A binder at this site has to cover exposed hydrophobic side chains while also accommodating the charged groups around them. Greasy surfaces generally gain from being shielded from water, but a charge that gets buried without a partner is costly. The target is CcmA, the ATP-binding protein of the heme ABC exporter from Alphaproteobacteria, and the binder is a helical minibinder of 91 residues.

Target sequence: MRSVSQSVLTPGSGRVKSQTMTLPDYDPLPLTVSDLSLERGGIPLISGLSLRVEPGEALVLLGRNGVGKTTLLRALSGVLRPVSGDIRYGDTPAIKSAPAICAFLGHDNALKPDESPRQSLAFWAALSGRSADIPGAMASMGLKALADRPSRRLSQGQKRRAALARILVQNRPVWLLDEPAAPLDGEGREKLSATVTAHRVRGGLVIAATHQALDWPDARVQELTR

Starting binder: MSEENKKKIKEKIEDARKAAFEVSKELRPYLVYFIENLESILSDDDDESREDLIQLLKQGLKFPFNDEIKEFIKEMLKYIEDDDDDDDDDD

Structure prediction before any mutation:
């Protein structure tokens, strides 16, 4: 008679598995999109889209520019009212819940030319009302040597890394990212991937819009074709 | 939208950032969300961005932000109205 209980007895690595099995930092908040239709200027962009993103998942919205990726992200953020359909985080409509639970990275990096990465992160962290890990966010994005440079002296990729660090210090369970990797070089894309993985391990979820494939482990891809 | 009115709106967003610490700690994450989405919509620079800005700014007026933030929101709405040359005070 085979016993399953012996296979669950922890060998030397079992103690590590117990640590990795602790509950995530975020409460579970799945995203549910039901029969969503969106238009822009009266022109249909998305018709009857249904999808679900579980806590800890990453969804990549892949498609050509102009297919409706940014419009979809705005609907997910509660800014754009859909023509029809429903968007919920948990049991709450996105228009009500997104401001409290989402961190949004748009096309603009939201950096002032005279503002340094340190100044930007200090501002956003203090506004988030929490003790944020600013040094950790800077390390994750490779900003230590750049921390006191005015943003006008940063490359577009370095500005993007500062904007990503802003998302980190907000400590929000849902990330809505518009073209997060477009200005990044290979090292920046690796840092982004590692950061997304760490967020997912905490039970966070990520929706990213992109026109080029992202190399994120185990991410789901939703192609938008219109 | 005119480049002049976009600049005025960006200046009001900066005014809101400077006043942000007068907002209660509980409402600051909402202000963060609000500012980030305003910046994103402004950067898109297409004809449909106007409707998105109006919707977001009207949502902001419904939050219990302090009077100073609400005045900045109302000023931004006015700049959008002036840019279109219509007499539409609210959408």
């Amino acid at each position: 008679m085979r016993s399953v209980s012996q296979s669950v007895l922890t060998p030397g690595s079992g103690r590590v598995k117990s640590q990795t099995m602790t509950l995530p930092d975020y409460d579970p908040l799945p995203l549910t999109v039901s029969d969503l239709s969106l238009e822009r200027g009266g022109i249909p962009l998305i018709s009857g889209l249904s999808l679900r993103v579980e806590p800890g998942e990453a969804l990549v919205l892949l498609g050509r520019n102009g297919v409706g990726k940014t419009t979809l992200l705005r609907a997910l953020s509660g800014v754009l009212r859909p023509v029809s359909g429903d968007i919920r985080y948990g049991d709450t409509p996105a228009i009500k819940s997104a401001p409290a639970i989402c961190a949004f990275l748009g096309h603009d990096n939201a950096l002032k030319p005279d503002e340094s990465p340190r100044q930007s992160l200090a501002f956003w962290a203090a506004l988030s009302g929490r003790s944020a890990d600013i040094p950790g966010a800077m390390a994750s994005m490779g900003l230590k040597a750049l921390a006191d440079r005015p943003s006008r002296r940063l490359s577009q990729g370095q500005k993007r890394r500062a904007a990503l660090a802003r998302i980190l210090v907000q400590n929000r369970p849902v990330w809505l990212l518009d073209e997060p990797a477009a200005p990044l070089d290979g090292e920046g894309r690796e840092k982004l991937s590692a950061t997304v993985t760490a967020h997912r391990v905490r039970g966070g979820l990520v929706i990213a819009a992109t026109h080029q494939a992202l190399d994120w482990p185990d991410a789901r891809v939703q192609e938008l074709t219109r | 939208m005119s480049e002049e009115n976009k600049k005025k709106i960006k200046e009001k967003i900066e005014d809101a950032r400077k006043a942000a610490f007068e907002v209660s700690k509980e409402l600051r994450p909402y202000l963060v969300y609000f500012i980030e989405n305003l910046e994103s919509i402004l950067s898109d620079d297409d004809d449909e961005s106007r409707e998105d800005l109006i919707q977001l700014l009207k949502q902001g007026l419904k939050f219990p932000f302090n009077d100073e933030i609400k005045e900045f929101i109302k000023e931004m709405l006015k700049y959008i109205e002036d840019d279109d040359d219509d007499d539409d005070d609210d959408d």

All structures and binding outcomes here come from computation, and none is an experimental measurement.

In the starting model, the binder's first helix lies against target K112, F123, A126 and L127. Its second helix runs across the site, from target P99 and W124 past F104 to R74, and its third meets target R40, R74, G78 and V79. Each mutant carries a single edit to the best design so far.

The mutant bearing D44->Q is predicted to stick to the target about as well as the starting design. Binder D44, on the second helix, forms a salt bridge with target R74. Glutamine replaces it with a neutral hydrogen bond to the same arginine, and binder Q55 picks up a hydrogen bond to the backbone of target R81. The negative charge looks dispensable, but this exchange brings no advantage and is not kept.

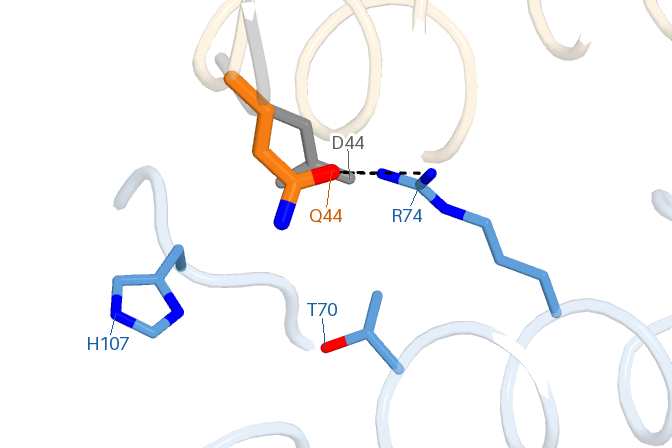
D44->Q beside target T70, R74 and H107, with the old side chain gray, the new one orange and the target's residues blue. The close-ups each come from a single predicted structure, whose polar contacts are dashed; the description keeps to bonds found in a majority of the models.

With Y30->N, the best design so far is expected to be matched as a binder. Y30, early in the second helix, rests against target P99, and the smaller asparagine still reaches that proline. Binder Q55 also gains a hydrogen bond to the backbone of target V79. An aromatic ring does not seem essential here, though the design keeps its tyrosine.

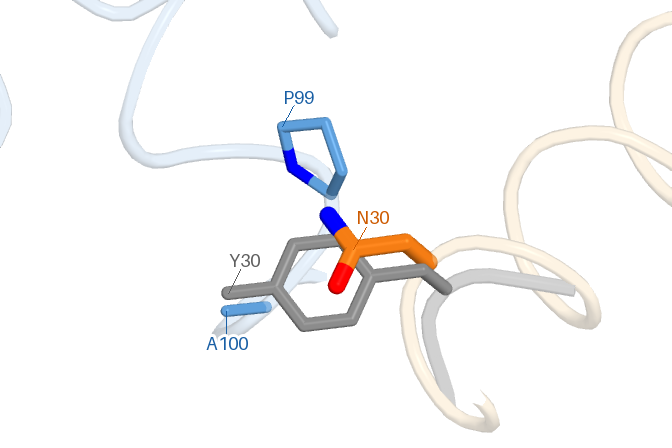
Y30->N shown with target P99 and A100.

Under E14->Q, the modelled interaction is essentially unaffected. E14, on the first helix, lies along target K112 and pairs with its charge. Glutamine keeps the contact but loses the salt bridge, while binder Q55 again finds the backbone of target V79. The ion pair may be worth little because water competes for both partners. The edit is set aside.

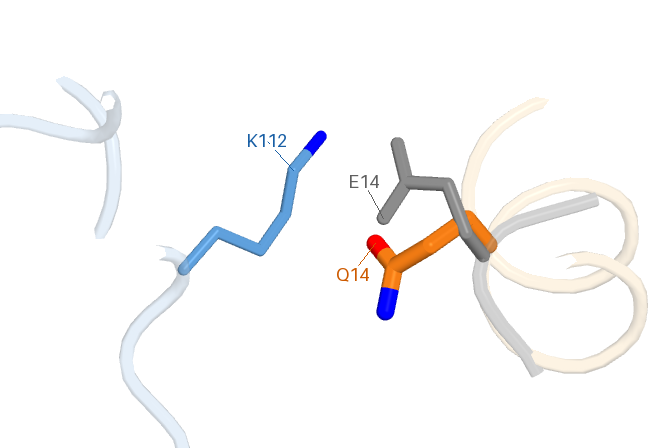
E14->Q next to target K112.

V32->W likely leaves complex formation unchanged. From the second helix, V32 contacts target W124 and L127. Tryptophan keeps both and extends to target Q170, and binder E39 is no longer close to the like-charged target D108. That sounds helpful, yet no benefit is predicted, so valine may already cover the useful hydrophobic surface. It stays.

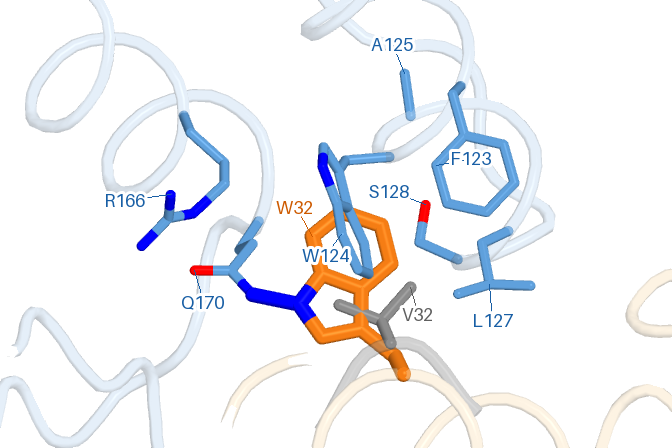
V32->W among target F123, W124, A125, L127, S128, R166 and Q170.

The mutant carrying P29->Q is predicted to bind less well than the best design so far. P29, near the start of the second helix, only grazes target P99, L127 and R172. Glutamine is just as marginal, brushing target P99, A100, R130 and R172. These contacts do not explain the drop. Proline restricts the backbone and often suits the first turn of a helix, so its role may be structural, and it is retained.

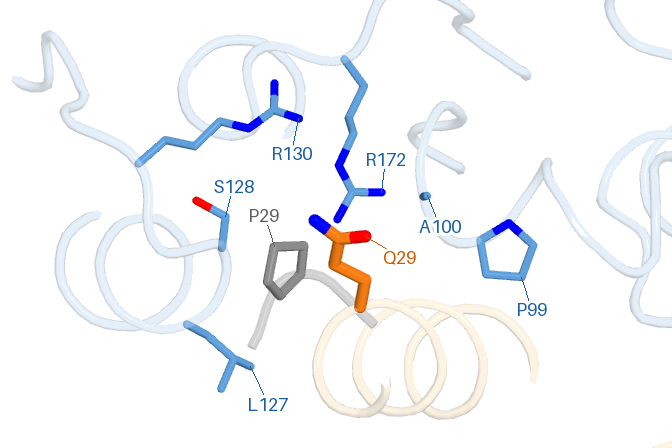
P29->Q with target P99, A100, L127, S128, R130 and R172.

With D44->S, the best design so far is predicted to be outperformed. Serine trades the salt bridge with target R74 for a hydrogen bond, and binder E36 gains a hydrogen bond to the backbone of target F104. Glutamine also bonded to R74 without any gain, so removing the charge cannot be the whole explanation. My inference is that a short polar side chain lets the second helix settle more favorably. S44 is carried forward.

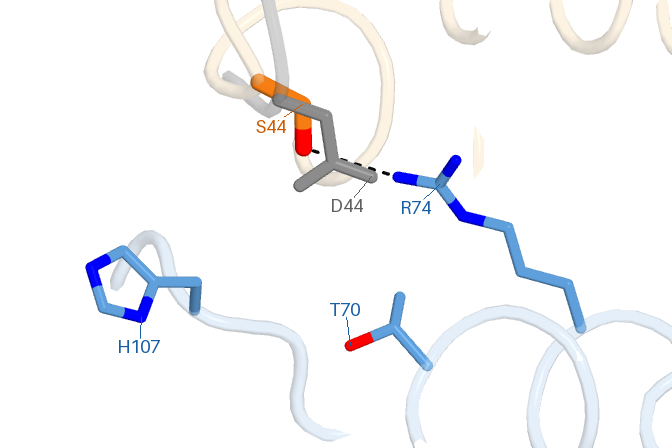
D44->S beside target T70, R74 and H107.

Under N37->L, interaction with the target is favored in the prediction. N37, in the middle of the second helix, touches only target V79. Leucine contacts target S77, V79 and F104, and binder Y33 makes contact with target C102. An amide is costly to strip of water, whereas a similarly sized hydrocarbon should sit comfortably between a valine and a phenylalanine. L37 joins S44 in the best design so far.

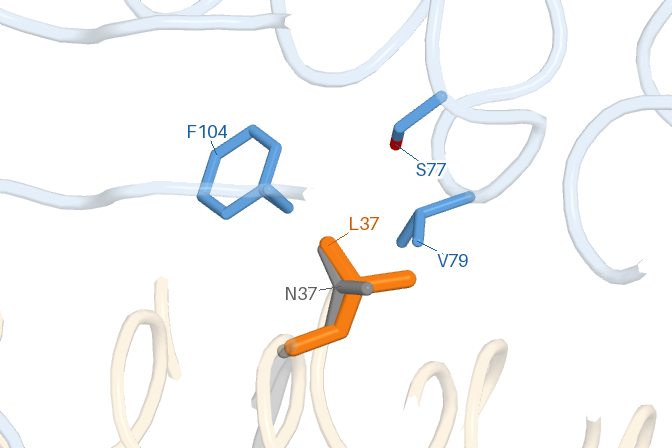
N37->L with target S77, V79 and F104.

Y79->I likely makes no difference to complex formation. This is the binder's residue 79, on its fourth helix, and is unrelated to target V79. Neither tyrosine nor isoleucine makes a lasting contact with the target, which fits the neutral result. The edit is not adopted.

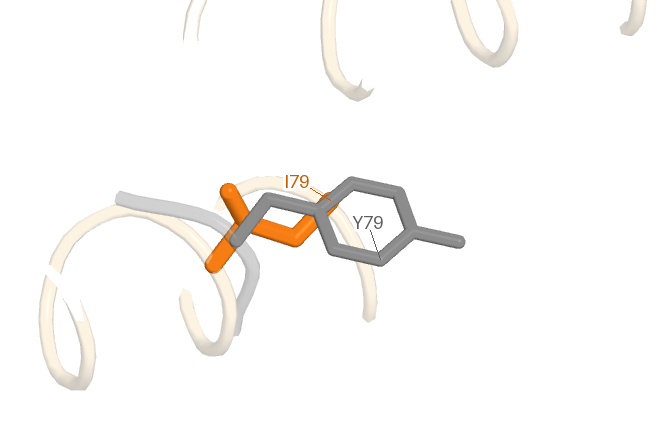
Y79->I on the binder, with no target residue near enough to be drawn.

The mutant bearing R17->D is expected to hold the target about as well as the best design so far. R17, on the first helix, lies against target F123 and forms a salt bridge with target E115. Aspartate keeps the F123 contact and pairs with target K112 instead, while binder E14 loses its own bridge to that lysine. With both signs of charge available nearby, the reversal appears to simply switch partners. Arginine remains.

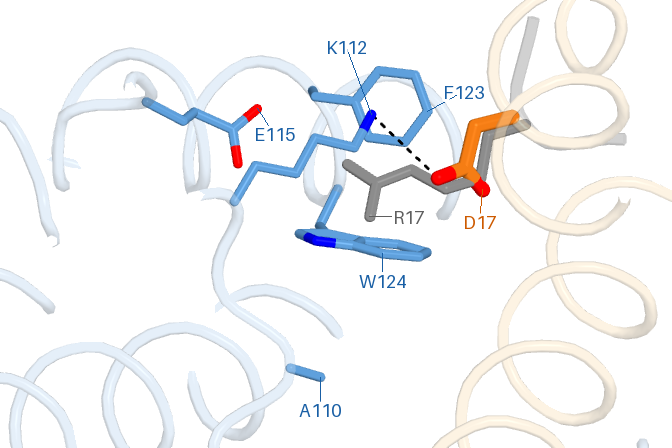
R17->D near target A110, K112, E115, F123 and W124.

If F21->M is made, the best design so far should be roughly equalled in predicted binding. F21, also on the first helix, spreads over target F123, A126 and L127, whereas methionine retains only L127. The smaller footprint costs surprisingly little, perhaps because a hydrophobic group still covers that leucine. Phenylalanine is kept.

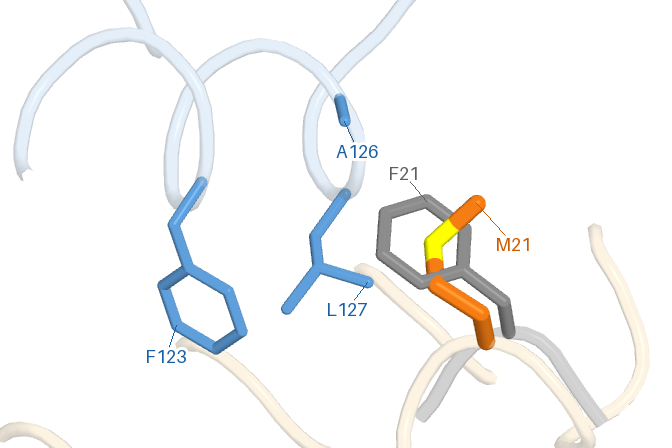
F21->M against target F123, A126 and L127.

Under E48->K, the modelled interaction is disfavored. E48, on the third helix, lies against target R40. Lysine preserves that contact and adds a hydrogen bond involving the backbone, but it also brings a positive charge toward an arginine. Repulsion is a plausible cause, although it is only an inference, since the glutamate shows no direct salt bridge there. The edit is dropped.

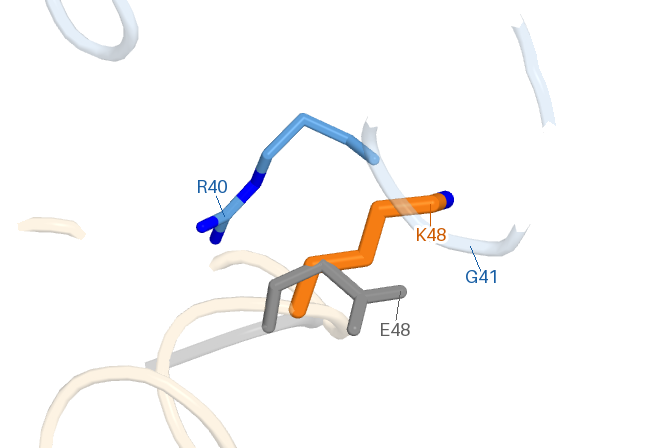
E48->K beside target R40 and G41.

Y33->W likely favors complex formation. Y33, on the second helix, hydrogen bonds to the backbone of target S77 and contacts target A98, P99, C102 and A103. Tryptophan keeps the hydrogen bond and the P99 contact, exchanging the others for target V79. Elsewhere, binder V32 reaches target Q170, binder E48 gains a backbone hydrogen bond with target R40, and binder S49 bonds to target R74.

The indole offers a broad nonpolar face while still supplying a hydrogen bond donor. That may suit this spot better than the phenol does, although the adjustments elsewhere could contribute. W33 is carried forward with L37 and S44.

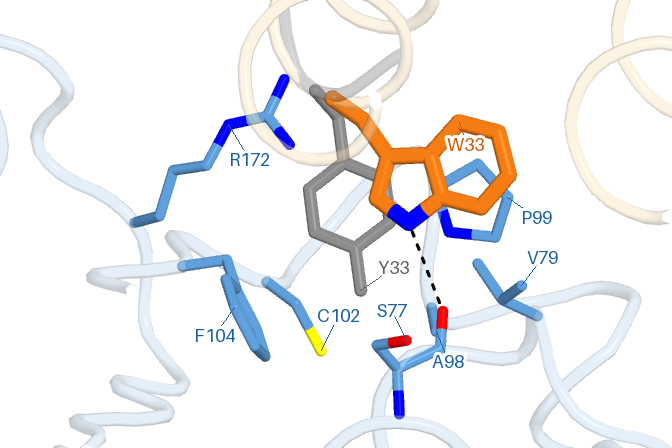
Y33->W with target S77, V79, A98, P99, C102, F104 and R172.

The mutant with V32->I is predicted to stick about as well as the best design so far. Valine now contacts target W124, L127 and Q170. Isoleucine adds target S128, and binder A20 comes against target F123. As with tryptophan, extra bulk at this position adds contact without a computed benefit, so valine stays.

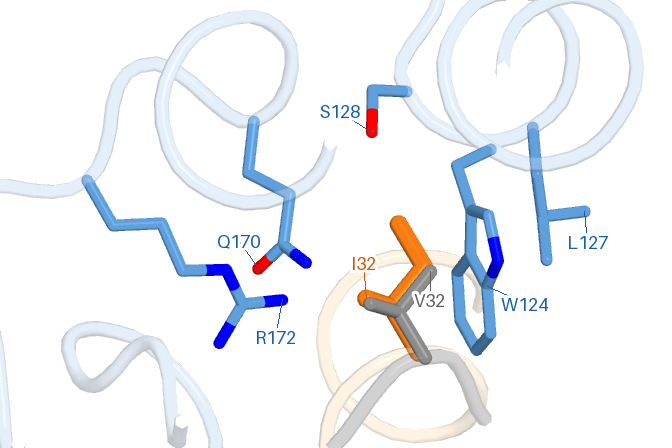
V32->I near target W124, L127, S128, Q170 and R172.

With Q59->K, the best design so far is again expected to be matched. Q59, on the third helix, hydrogen bonds to the backbone of target G78, and lysine bonds to the backbone of target I95 instead. Binder D52 gains contact with target L80, while binder E48 loses its backbone bond with target R40. The changes seem to balance, and the edit is not kept.

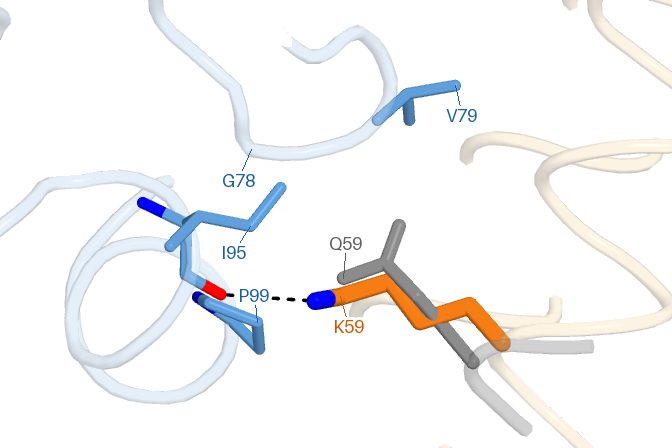
Q59->K with target G78, V79, I95 and P99.

Under R17->V, interaction with the target is predicted to be disfavored. Valine still touches target F123 but gives up the salt bridge with target E115, which relief from the like-charged target K112 apparently does not repay. Other contacts shift too. Binder R28 gains a bond to the backbone of target A126 and contact with S128, and binder V32 moves from target Q170 to R172. Binder A20 loses target L127, and binder E36 no longer lies snugly against target R166.

Arginine and aspartate each find a charged partner here and valine cannot, which suggests that an ion pair helps position the first helix. R17 is retained.

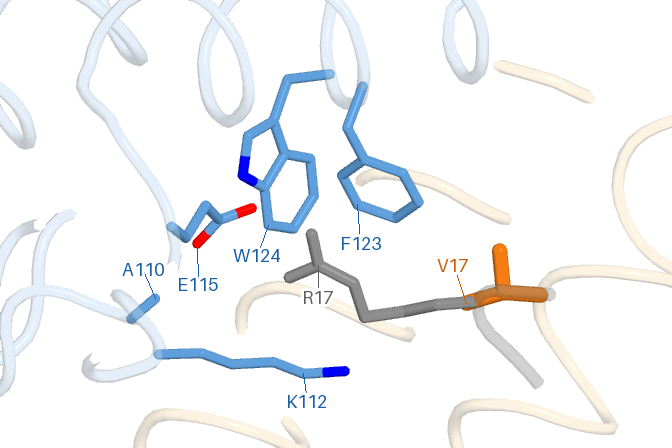
R17->V near target A110, K112, E115, F123 and W124.

Q55->I likely leaves complex formation much as it is. Q55, on the third helix, only skims target V79, and isoleucine makes a fuller contact with it. Meanwhile, binder E48 loses its backbone bond with target R40. Either the changes offset each other or this extra hydrophobic contact is worth little, and glutamine stays.

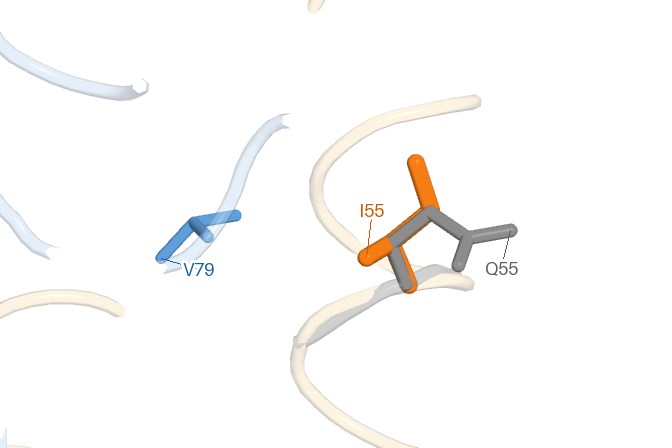
Q55->I beside target V79.

The mutant bearing L56->N is predicted to bind far less well than the best design so far. L56, on the third helix, sits against target V79. With asparagine, the prediction gives no reliable arrangement of the complex, so new contacts cannot be described. This reverses the chemistry of N37->L beside the same valine, and a polar amide may spoil both the hydrophobic interface and the binder's own helix packing. Leucine is kept.

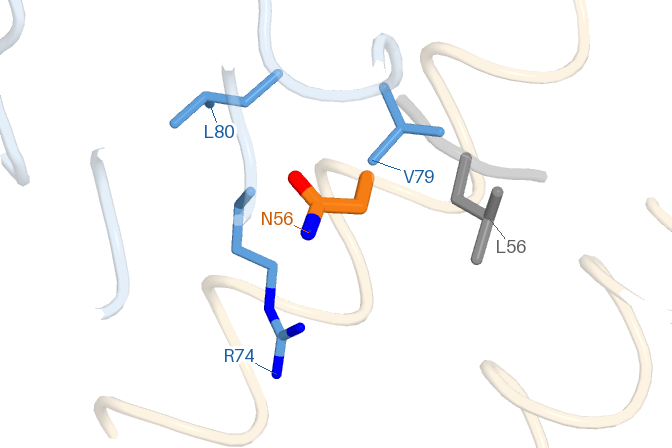
L56->N with target R74, V79 and L80.

The best design overall combines D44->S, N37->L and Y33->W. It is predicted to bind far better than the starting design, and its interface is modelled with confidence.

Final binder: MSEENKKKIKEKIEDARKAAFEVSKELRPYLVWFIELLESILSSDDDESREDLIQLLKQGLKFPFNDEIKEFIKEMLKYIEDDDDDDDDDD

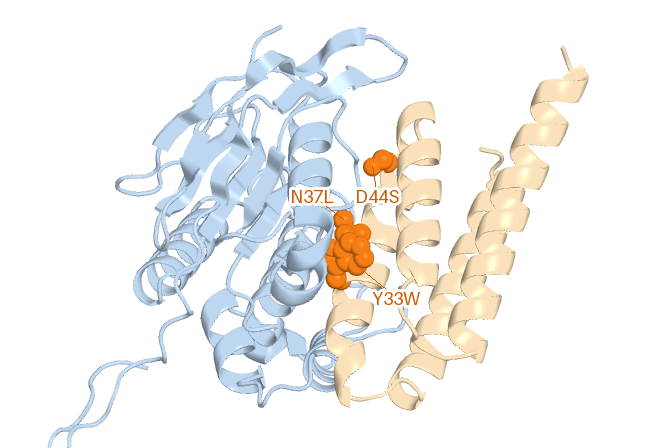
The whole final complex, with the target pale blue, the binder pale orange and the side chains that differ from the start as orange spheres.

The predictions favor, above all, hydrophobic cover around target V79. That means leucine at binder positions 37 and 56, plus tryptophan at 33, which also reaches target P99 and bonds to the backbone of target S77. A second nonpolar patch, around target W124 and L127, is served by binder V32 and F21, where valine is large enough and methionine can substitute for the phenylalanine. Binder E36 lies between the patches, bonding to target R166, Q170 and the F104 backbone, although it is never edited and its importance is untested.

Around these patches, the predictions favor a small hydrogen-bonding serine at binder 44 facing target R74, and a charged side chain at binder 17 that can pair with target E115 or K112. They also favor keeping binder P29, and keeping E48 near target R40. The edits to avoid are asparagine at 56 most of all, followed by lysine at 48, valine at 17 and glutamine at 29. The substitutions tried at binder 14, 30, 55, 59 and 79 change little in predicted binding, and adding contacts does not by itself make a design better.